# Designing a minibinder against an AroM family protein

The target is an AroM family protein from Sutterella wadsworthensis.

Target sequence: MKKFATLTIGQAPRPDLAPVFNAIAPAGTEVVHAGCLDGLTKAEVDKQFAPVESEGLLTSRMLDGTAVVLGKSAVRKALQEKIHQLEKAGCSPIVLLCTGEFEGLTTEKVRLIEPDRLLPPVFAALLNPLQVGVMVPLIEQAQSELNKWRGSCKDGRLIES

Starting binder, 63 residues: LLLKIILLLIKIYSRKFKSKKDVKKFAKEHNKHLLLINDDDDDDAPEWVIDSDPDFDFFIIII

This is the structural model for those sequences.
Amino acid sequence: MKKFATLTIGQAPRPDLAPVFNAIAPAGTEVVHAGCLDGLTKAEVDKQFAPVESEGLLTSRMLDGTAVVLGKSAVRKALQEKIHQLEKAGCSPIVLLCTGEFEGLTTEKVRLIEPDRLLPPVFAALLNPLQVGVMVPLIEQAQSELNKWRGSCKDGRLIES
Amino acid sequence: LLLKIILLLIKIYSRKFKSKKDVKKFAKEHNKHLLLINDDDDDDAPEWVIDSDPDFDFFIIII
């Protein structure tokens, strides 16, 4: 049986997304939904994923509805561990369900689909002549997300300087 | 399969709106902070060239 995986920085399965990914799976293909926070309580998440000074922040919602704020370095480490586990479990491709930038994520042989690497050039191709904006859950993310997407949009794929 | 995944990711992380009012309403309803890229719409353009974004969609990246 073929498998592909979704990987959230939060807890899987995401009730809003898992059915949609399940619905596009071809016959004979299992969709594996994994998350960096699987099996953890809020107290464990707050302890293990606490942001360190000056790093980017990420947000997620636990399966019980609780919003959590996560440090980017801890999430990157957890993502890399989960990616290796999913690859060894036979999942291909692995689809990240987060738009955050995580430097140096690797696989040995399987396609890792990272929205951060995929979406900027795709959006740049689709946006002309639209007005563009970014919605963020935390104001602390606002400037970094705006800078990220403004840079991609200004590489000659958006109108206006 | 890959194409379908890509289309889903576009659907998940972006949305089009017909007006700035609708964008602001959606952001408020979902407790999101809205930032618009290219606030500099070339306001110095001749009035007959610049519209007020009458019917163009807003493309909003949702984090």

Every structure and binding outcome here is a computed prediction, with no experimental measurement behind it.

## The second strand and the loops

Does L36S+I37V+D53Y+D57A strengthen the binder's hold on the target? No, predicted binding stays about the same. In the binder's second strand, I37 makes a backbone hydrogen bond with target V132 and nestles among target V134, L146, W149 and R150. The shorter valine keeps the bond but, of those four, reaches only R150. Binder Y53 finds target P129 and L130, perhaps compensating, while positions 36 and 57 remain peripheral. The starting design stays as the template, the best design so far.

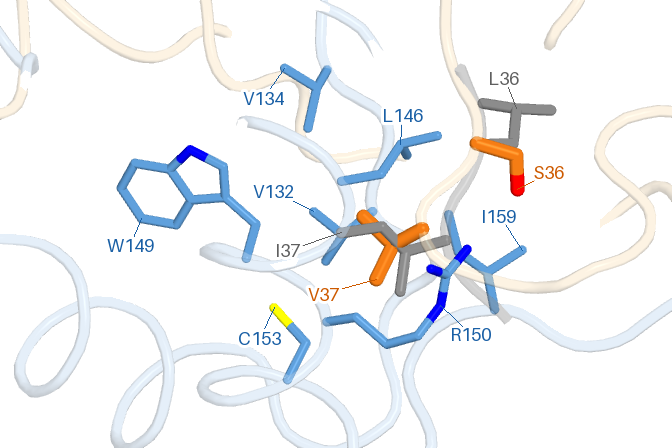
I37V and L36S near target V132, L146, W149 and R150, with old side chains gray, new ones orange and target residues blue. Only one of the repeated predictions is pictured each time, with dashes for its possible hydrogen bonds; the text goes by what most predictions agree on, which may be fewer bonds.

Is the S52I+D53Y variant worth synthesizing for tighter binding? Yes, it is predicted to bind better, and it becomes the template. Neither loop residue had a lasting hold on the target. Now, with the binder repositioned, I52 lies against target V134 and E145 and forms a backbone hydrogen bond with target M135, while Y53 only brushes target T99. The new hydrophobic anchor at 52 seems the likelier contributor, though it is not tested alone.

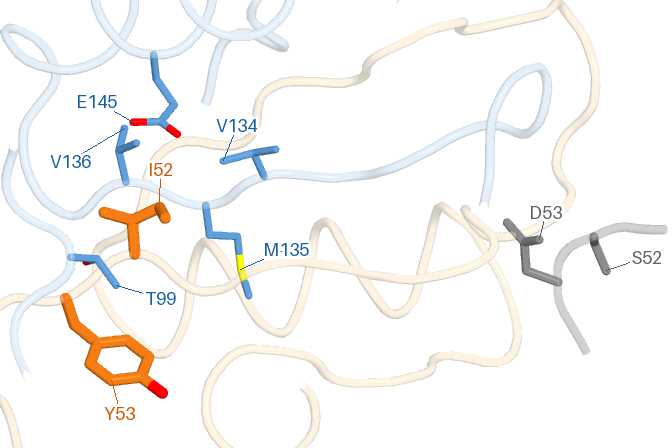
S52I and D53Y near target T99, V134, M135 and E145, with the old binder overlaid on the new pose.

Does H33W+P54Y leave binding unchanged? Yes, the prediction hardly moves, and the template stays. Like histidine, tryptophan at this second-strand position bonds to the backbone of target V136 and rests on target L138 and I139. Its larger ring also reaches target L158 and E160, and loop residue Y54 grazes target D16, but the extra contact brings no evident benefit.

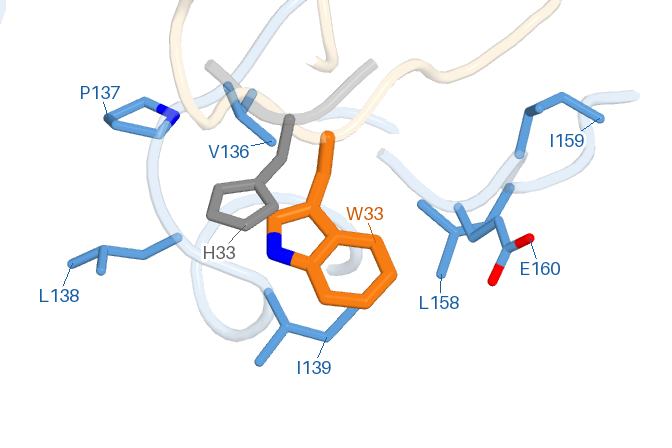
H33W beside target V136, L138, I139, L158 and E160.

## The first helix and its hydrophobic bed

Is L8I+N31D+D51Q+F58M likely to strengthen binding? No, it is predicted to be neutral and is not kept. Isoleucine in the first helix covers target V20, F21 and I24 just as leucine does, so this greasy patch seems to accept either shape. Binder Q51 sits more loosely on target M135 than aspartate did, and loop positions 31 and 58 have little contact before or after.

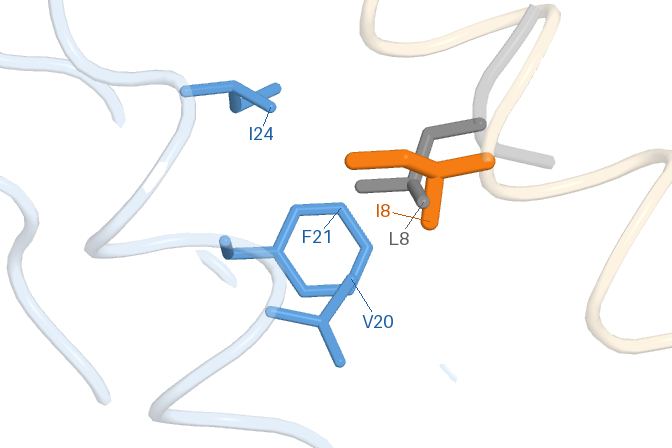
L8I against target V20, F21 and I24.

Does L1A+K24R+A27L+F56Y strengthen binding? No, predicted binding weakens, and the template stays. At the binder's tip, L1 covers target F4 and P26, whereas alanine reaches only P26. In the second helix, R24 loses the lysine's contact with target I159, while L27 still meets target M135. Loop residue Y56 drifts clear and the binder settles differently. Lost hydrophobic cover may matter, but the cost cannot be assigned to one replacement.

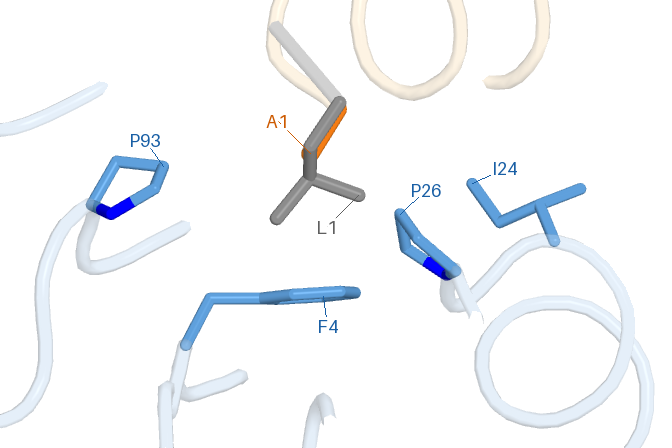
L1A near target F4, I24, P26 and P93.

Is K4L+I5E+L9D+K24R worth making for a tighter binder? No, it is expected to bind worse and is set aside. Binder I5 and L9 press into a nonpolar surface formed by target F4, P93, V95 and P115. Their acidic replacements both leave it, plausibly because burying a charge there costs too much. The binder moves, and its L1 and L2 lose contacts as well. Binder L4 picks up target F123 and R24 stays on target I159, without rescuing the variant.

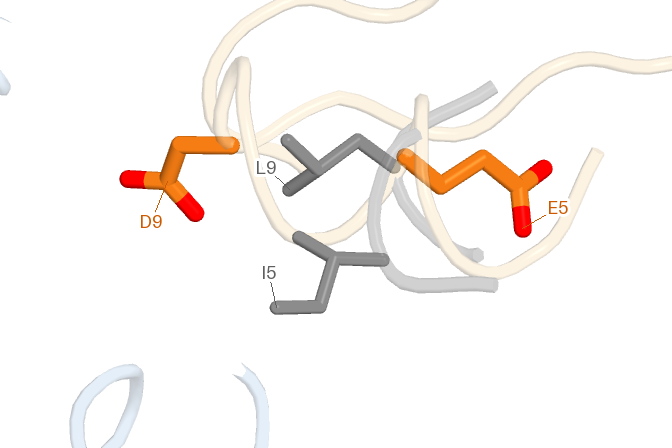
I5E and L9D, with the old binder overlaid on the new pose and no target residue near enough to draw.

Does L8V+E47T+I52V+D55T leave binding unchanged? Yes, it is predicted to be about the same, so the template stands. Binder V8 still reaches target V20, F21 and I24. V52 keeps its backbone bond with target M135, trading target V134 and E145 for W149 and a hydrogen bond with T99. In the third strand, T47 gives up the glutamate's contacts with target L127 and L130 but still bonds to target Q131. Position 55 stays free. A smaller branched hydrophobic residue seems tolerable at 8 and 52.

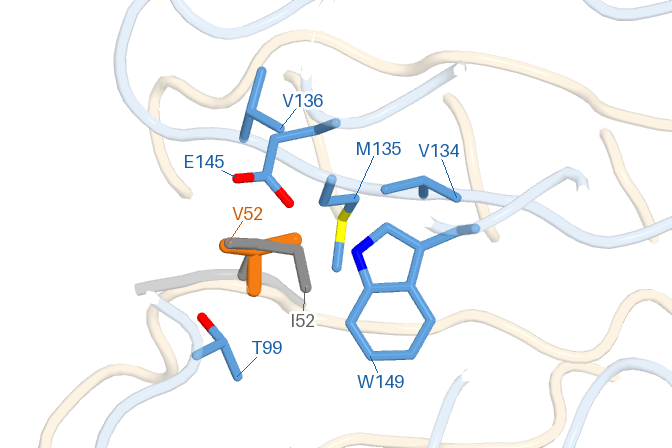
I52V among target T99, V134, M135, E145 and W149.

## Along the target's strand from V132 to V136

Is I37Q+F56Y+D57M+F58Q likely to strengthen binding? No, it is predicted to weaken it and is dropped. In this template, binder I37 bonds to the backbone of target V132 and tucks against target W149 and C153. Glutamine loses all of this and only skims target R150 and E160, suggesting that the pocket prefers a nonpolar residue. In the loop, D57M removes a like charge near target D16, Y56 meets target R61 and Q58 hangs free, none of which saves the variant.

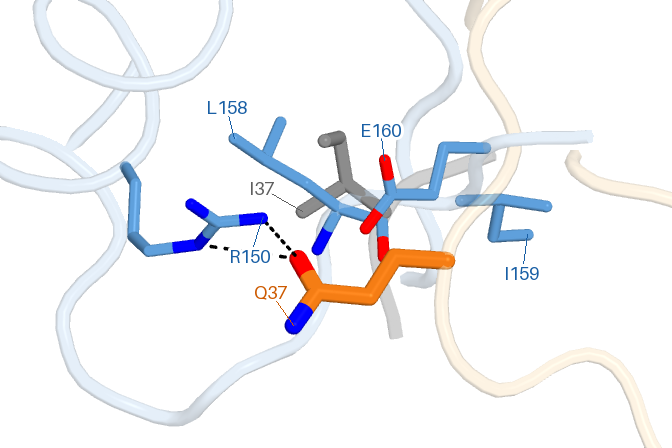
I37Q near target R150, L158, I159 and E160, with the old binder overlaid on the new pose.

Does H33Y+L36F+E47T+D55M strengthen binding? Yes, predicted binding improves, and this becomes the template. Binder Y33 keeps the histidine's contacts and adds target P137, a proline well suited to an aromatic ring. As the binder readjusts, F36 lies over target Q131 and G133, giving up the leucine's contacts with target R157 and I159. A glycine leaves room for a flat ring, which may help. Binder T47 and K20 both hydrogen-bond to target Q131, while M55 remains marginal. The credit belongs to the set.

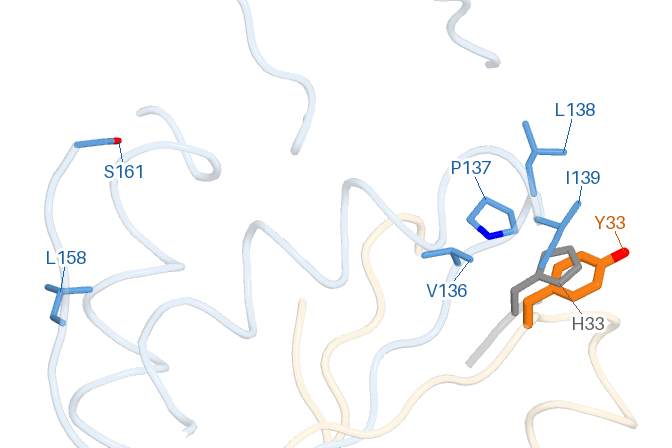
H33Y beside target V136, P137, L138 and I139.

Is the L35M+I62L variant worth synthesizing? Probably not, as predicted binding looks unchanged, and the template stays. Binder L35 bonds to the backbone of target V134 and points at target A142 and L146. Flexible methionine keeps these and also lies against target V134 and V136, with no clear payoff. Position 62, in the tail, stays off the target.

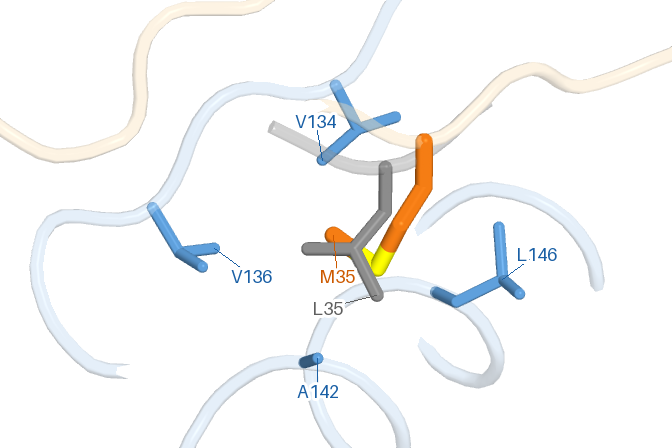
L35M among target V134, V136, A142 and L146.

Does Y33H+N38R+D40N+Y53D leave binding unchanged? No, computed binding goes down, and the variant is discarded. Restoring histidine at 33 gives up target P137, and restoring aspartate at 53 gives up target T59. Just past the second strand, binder N38 hydrogen-bonds to the backbone of target P129 and L130. Arginine keeps only the L130 bond of these, though it adds one with target V132. Binder N40 retains its bond with target Q131. The loss of the tyrosines or of the asparagine's fit could each contribute.

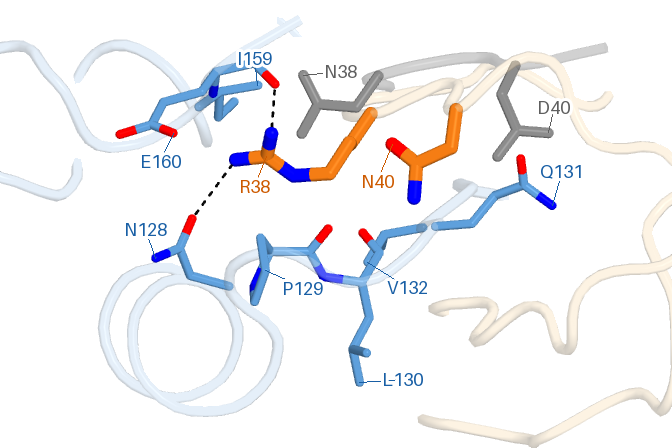
N38R and D40N near target P129, L130, Q131 and V132.

Is I10F+N31Q+N38F+D39Y likely to strengthen binding? No, it is predicted to bind far worse and is not kept. Phenylalanine at 38 cannot make the asparagine's side-chain hydrogen bonds, and lies against target A124, N128, V132 and C153 instead. In the first helix, F10 keeps target F123 but swaps target V122 for L126 and L127, and binder Y13 loses its bond to target C98. Binder Y39 reaches target R157, and Q31 changes little. The added bulk may displace well-placed polar contacts.

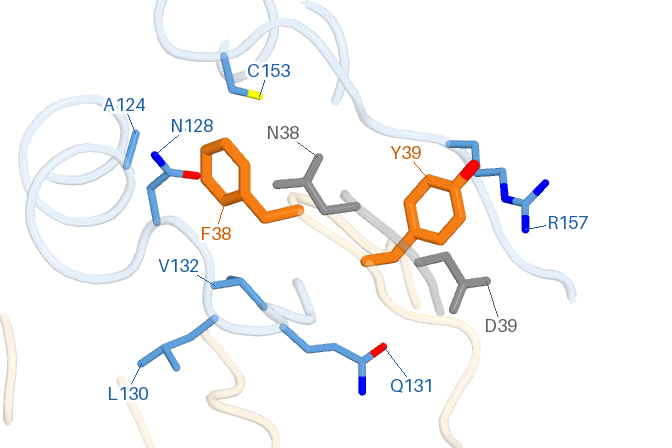
N38F and D39Y near target A124, N128, V132, C153 and R157, with the old binder overlaid on the new pose.

## The third strand and neighboring positions

Does I12M+S14Y+I50Q+F59V strengthen binding? No, predicted binding is far weaker, and the template stays. In that template, binder I50 sits among target F123, V132 and W149 while its backbone pairs with target G133 and M135. Binder I12 covers target L17 and F21, S14 meets target F123, and F59 is free. The variant cannot be placed reliably, so its contacts are unknown. A polar glutamine in the aromatic pocket, or a bulky tyrosine at 14, could be responsible.

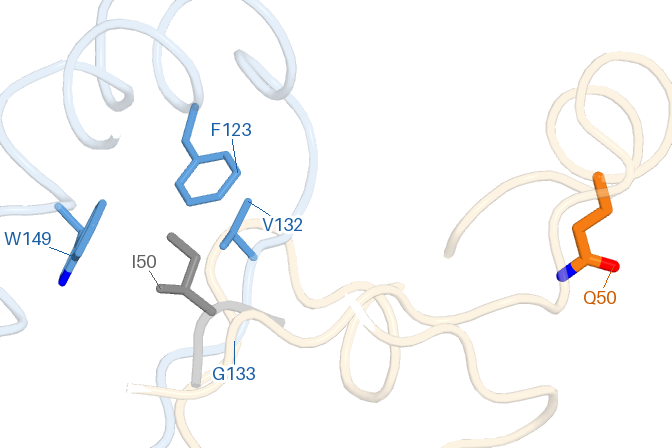
I50Q near target F123, V132, G133 and W149, with the variant overlaid on the earlier design's pose.

Is L8M+V49H+I52K+F56R worth making for tighter binding? No, it is expected to bind much worse and is set aside. Binder V49 lies over target G133 and M135, and I52 bonds to M135 while touching target V136, P137 and E145. Histidine and lysine both come away as the binder moves, despite the nearby glutamate that might attract a lysine. This stretch appears to need nonpolar side chains. Binder M8 also loses target I24, and R56 leaves target D16 for the backbone of target P129.

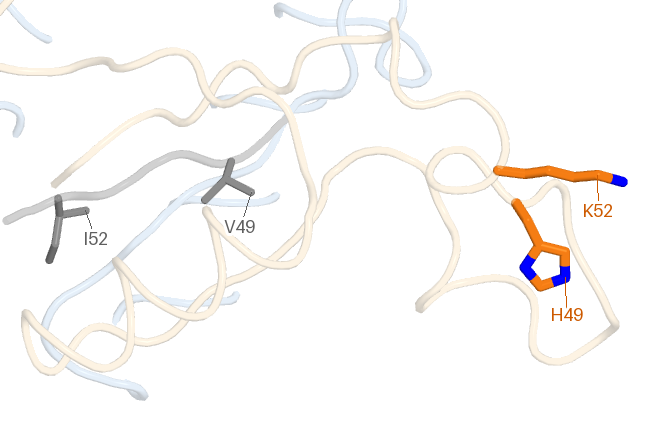
I52K and V49H, with the old binder overlaid on the new pose and no target residue near enough to draw.

Does L7I+L35M+D40N+I60G leave binding unchanged? No, predicted binding goes up, and this becomes the template. Binder M35 again extends to target V134 and V136, and now to L158 too. N40 keeps its backbone bond with target Q131 and rests against it, as K20 now does. Helix residue I7 stays off the target, and tail residue G60 only grazes target D16. Since L35M appeared in a neutral variant and D40N in a weaker one, these contacts do not fully explain the gain.

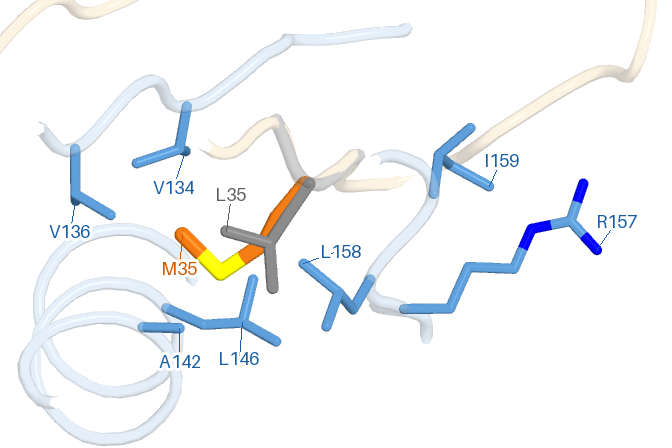
L35M among target V134, V136, A142, L146 and L158.

Is N31G+I62L likely to strengthen binding? No, it is predicted to weaken it, so the template stays. Loop position 31 skims target P137 either way, and binder L62 gains a contact with target L58, so the local contacts offer no explanation. Elsewhere, binder I6 loses target L118 and M35 loses target V136. Glycine may loosen the loop leading into the second strand, but that is conjecture.

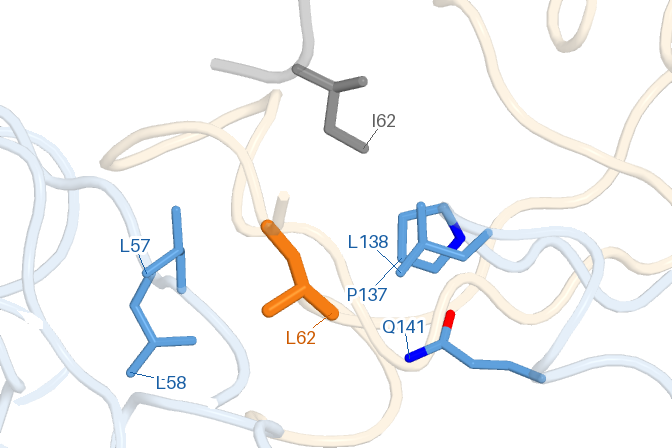
I62L near target L57, L58, P137 and L138, with the old binder overlaid on the new pose.

Does I10F+I12V+F36H+I50W strengthen binding? No, predicted binding falls sharply, and the variant is dropped. Binder W50 keeps its backbone bonds, loses target V132, and spreads to target L119, P120, V134 and E145, perhaps overfilling the pocket. Meanwhile F10 loses target V122 and V12 loses target F21. Binder F36, which in this template covers target Q131, G133 and I159 and bonds to R157, gives way to a histidine that only brushes the surface. A wider reach at one position does not ensure a better interface.

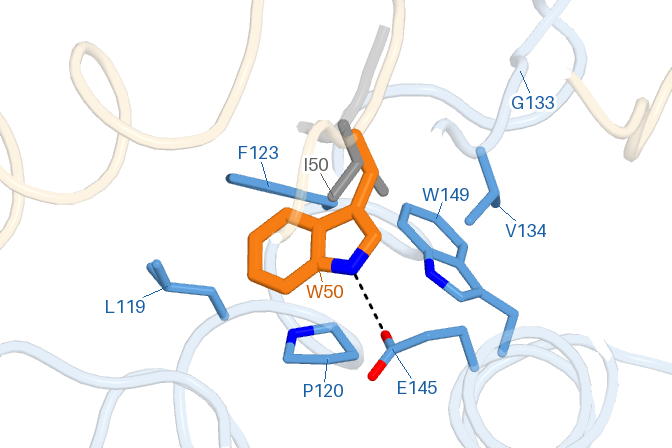
I50W among target L119, P120, F123, V134, E145 and W149.

## What the target asks of a binder

The best design carries L7I+H33Y+L35M+L36F+D40N+E47T+S52I+D53Y+D55M+I60G. It is predicted to bind far better than the start, with a confidently modelled interface.

Final binder: LLLKIIILLIKIYSRKFKSKKDVKKFAKEHNKYLMFINDNDDDDAPTWVIDIYPMFDFFGIII

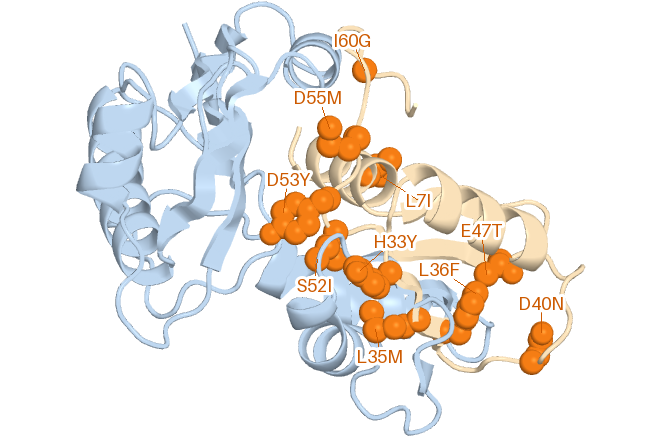
The final complex, with the target pale blue, the binder pale orange and side chains that differ from the start as orange spheres.

The predictions favor a first helix with a hydrophobic face. Binder L1, I5 and L9 cover the target's F4 and V95 region, L8 and I12 meet target F21, and I10 fits target V122 and F123. Binder Y13 adds hydrogen bonds to the backbone of target L97 and C98. Position 8 appears to accept leucine, isoleucine or valine.

They also favor the binder's second and third strands pairing with the target's backbone from V132 to V136. The preferred binder side chains are aromatic at 33 and 36, methionine or leucine at 35, and branched and nonpolar at 37, 49, 50 and 52. Polar N38, N40, T47 and K20 engage the target's loop from P129 to Q131.

Most replacements come in groups, so the warnings are inferences. The predictions argue against charges at binder positions 5, 9 and 52, polar residues at 37, 49 and 50, large rings at 10, 38 and 50, and possibly glycine at 31.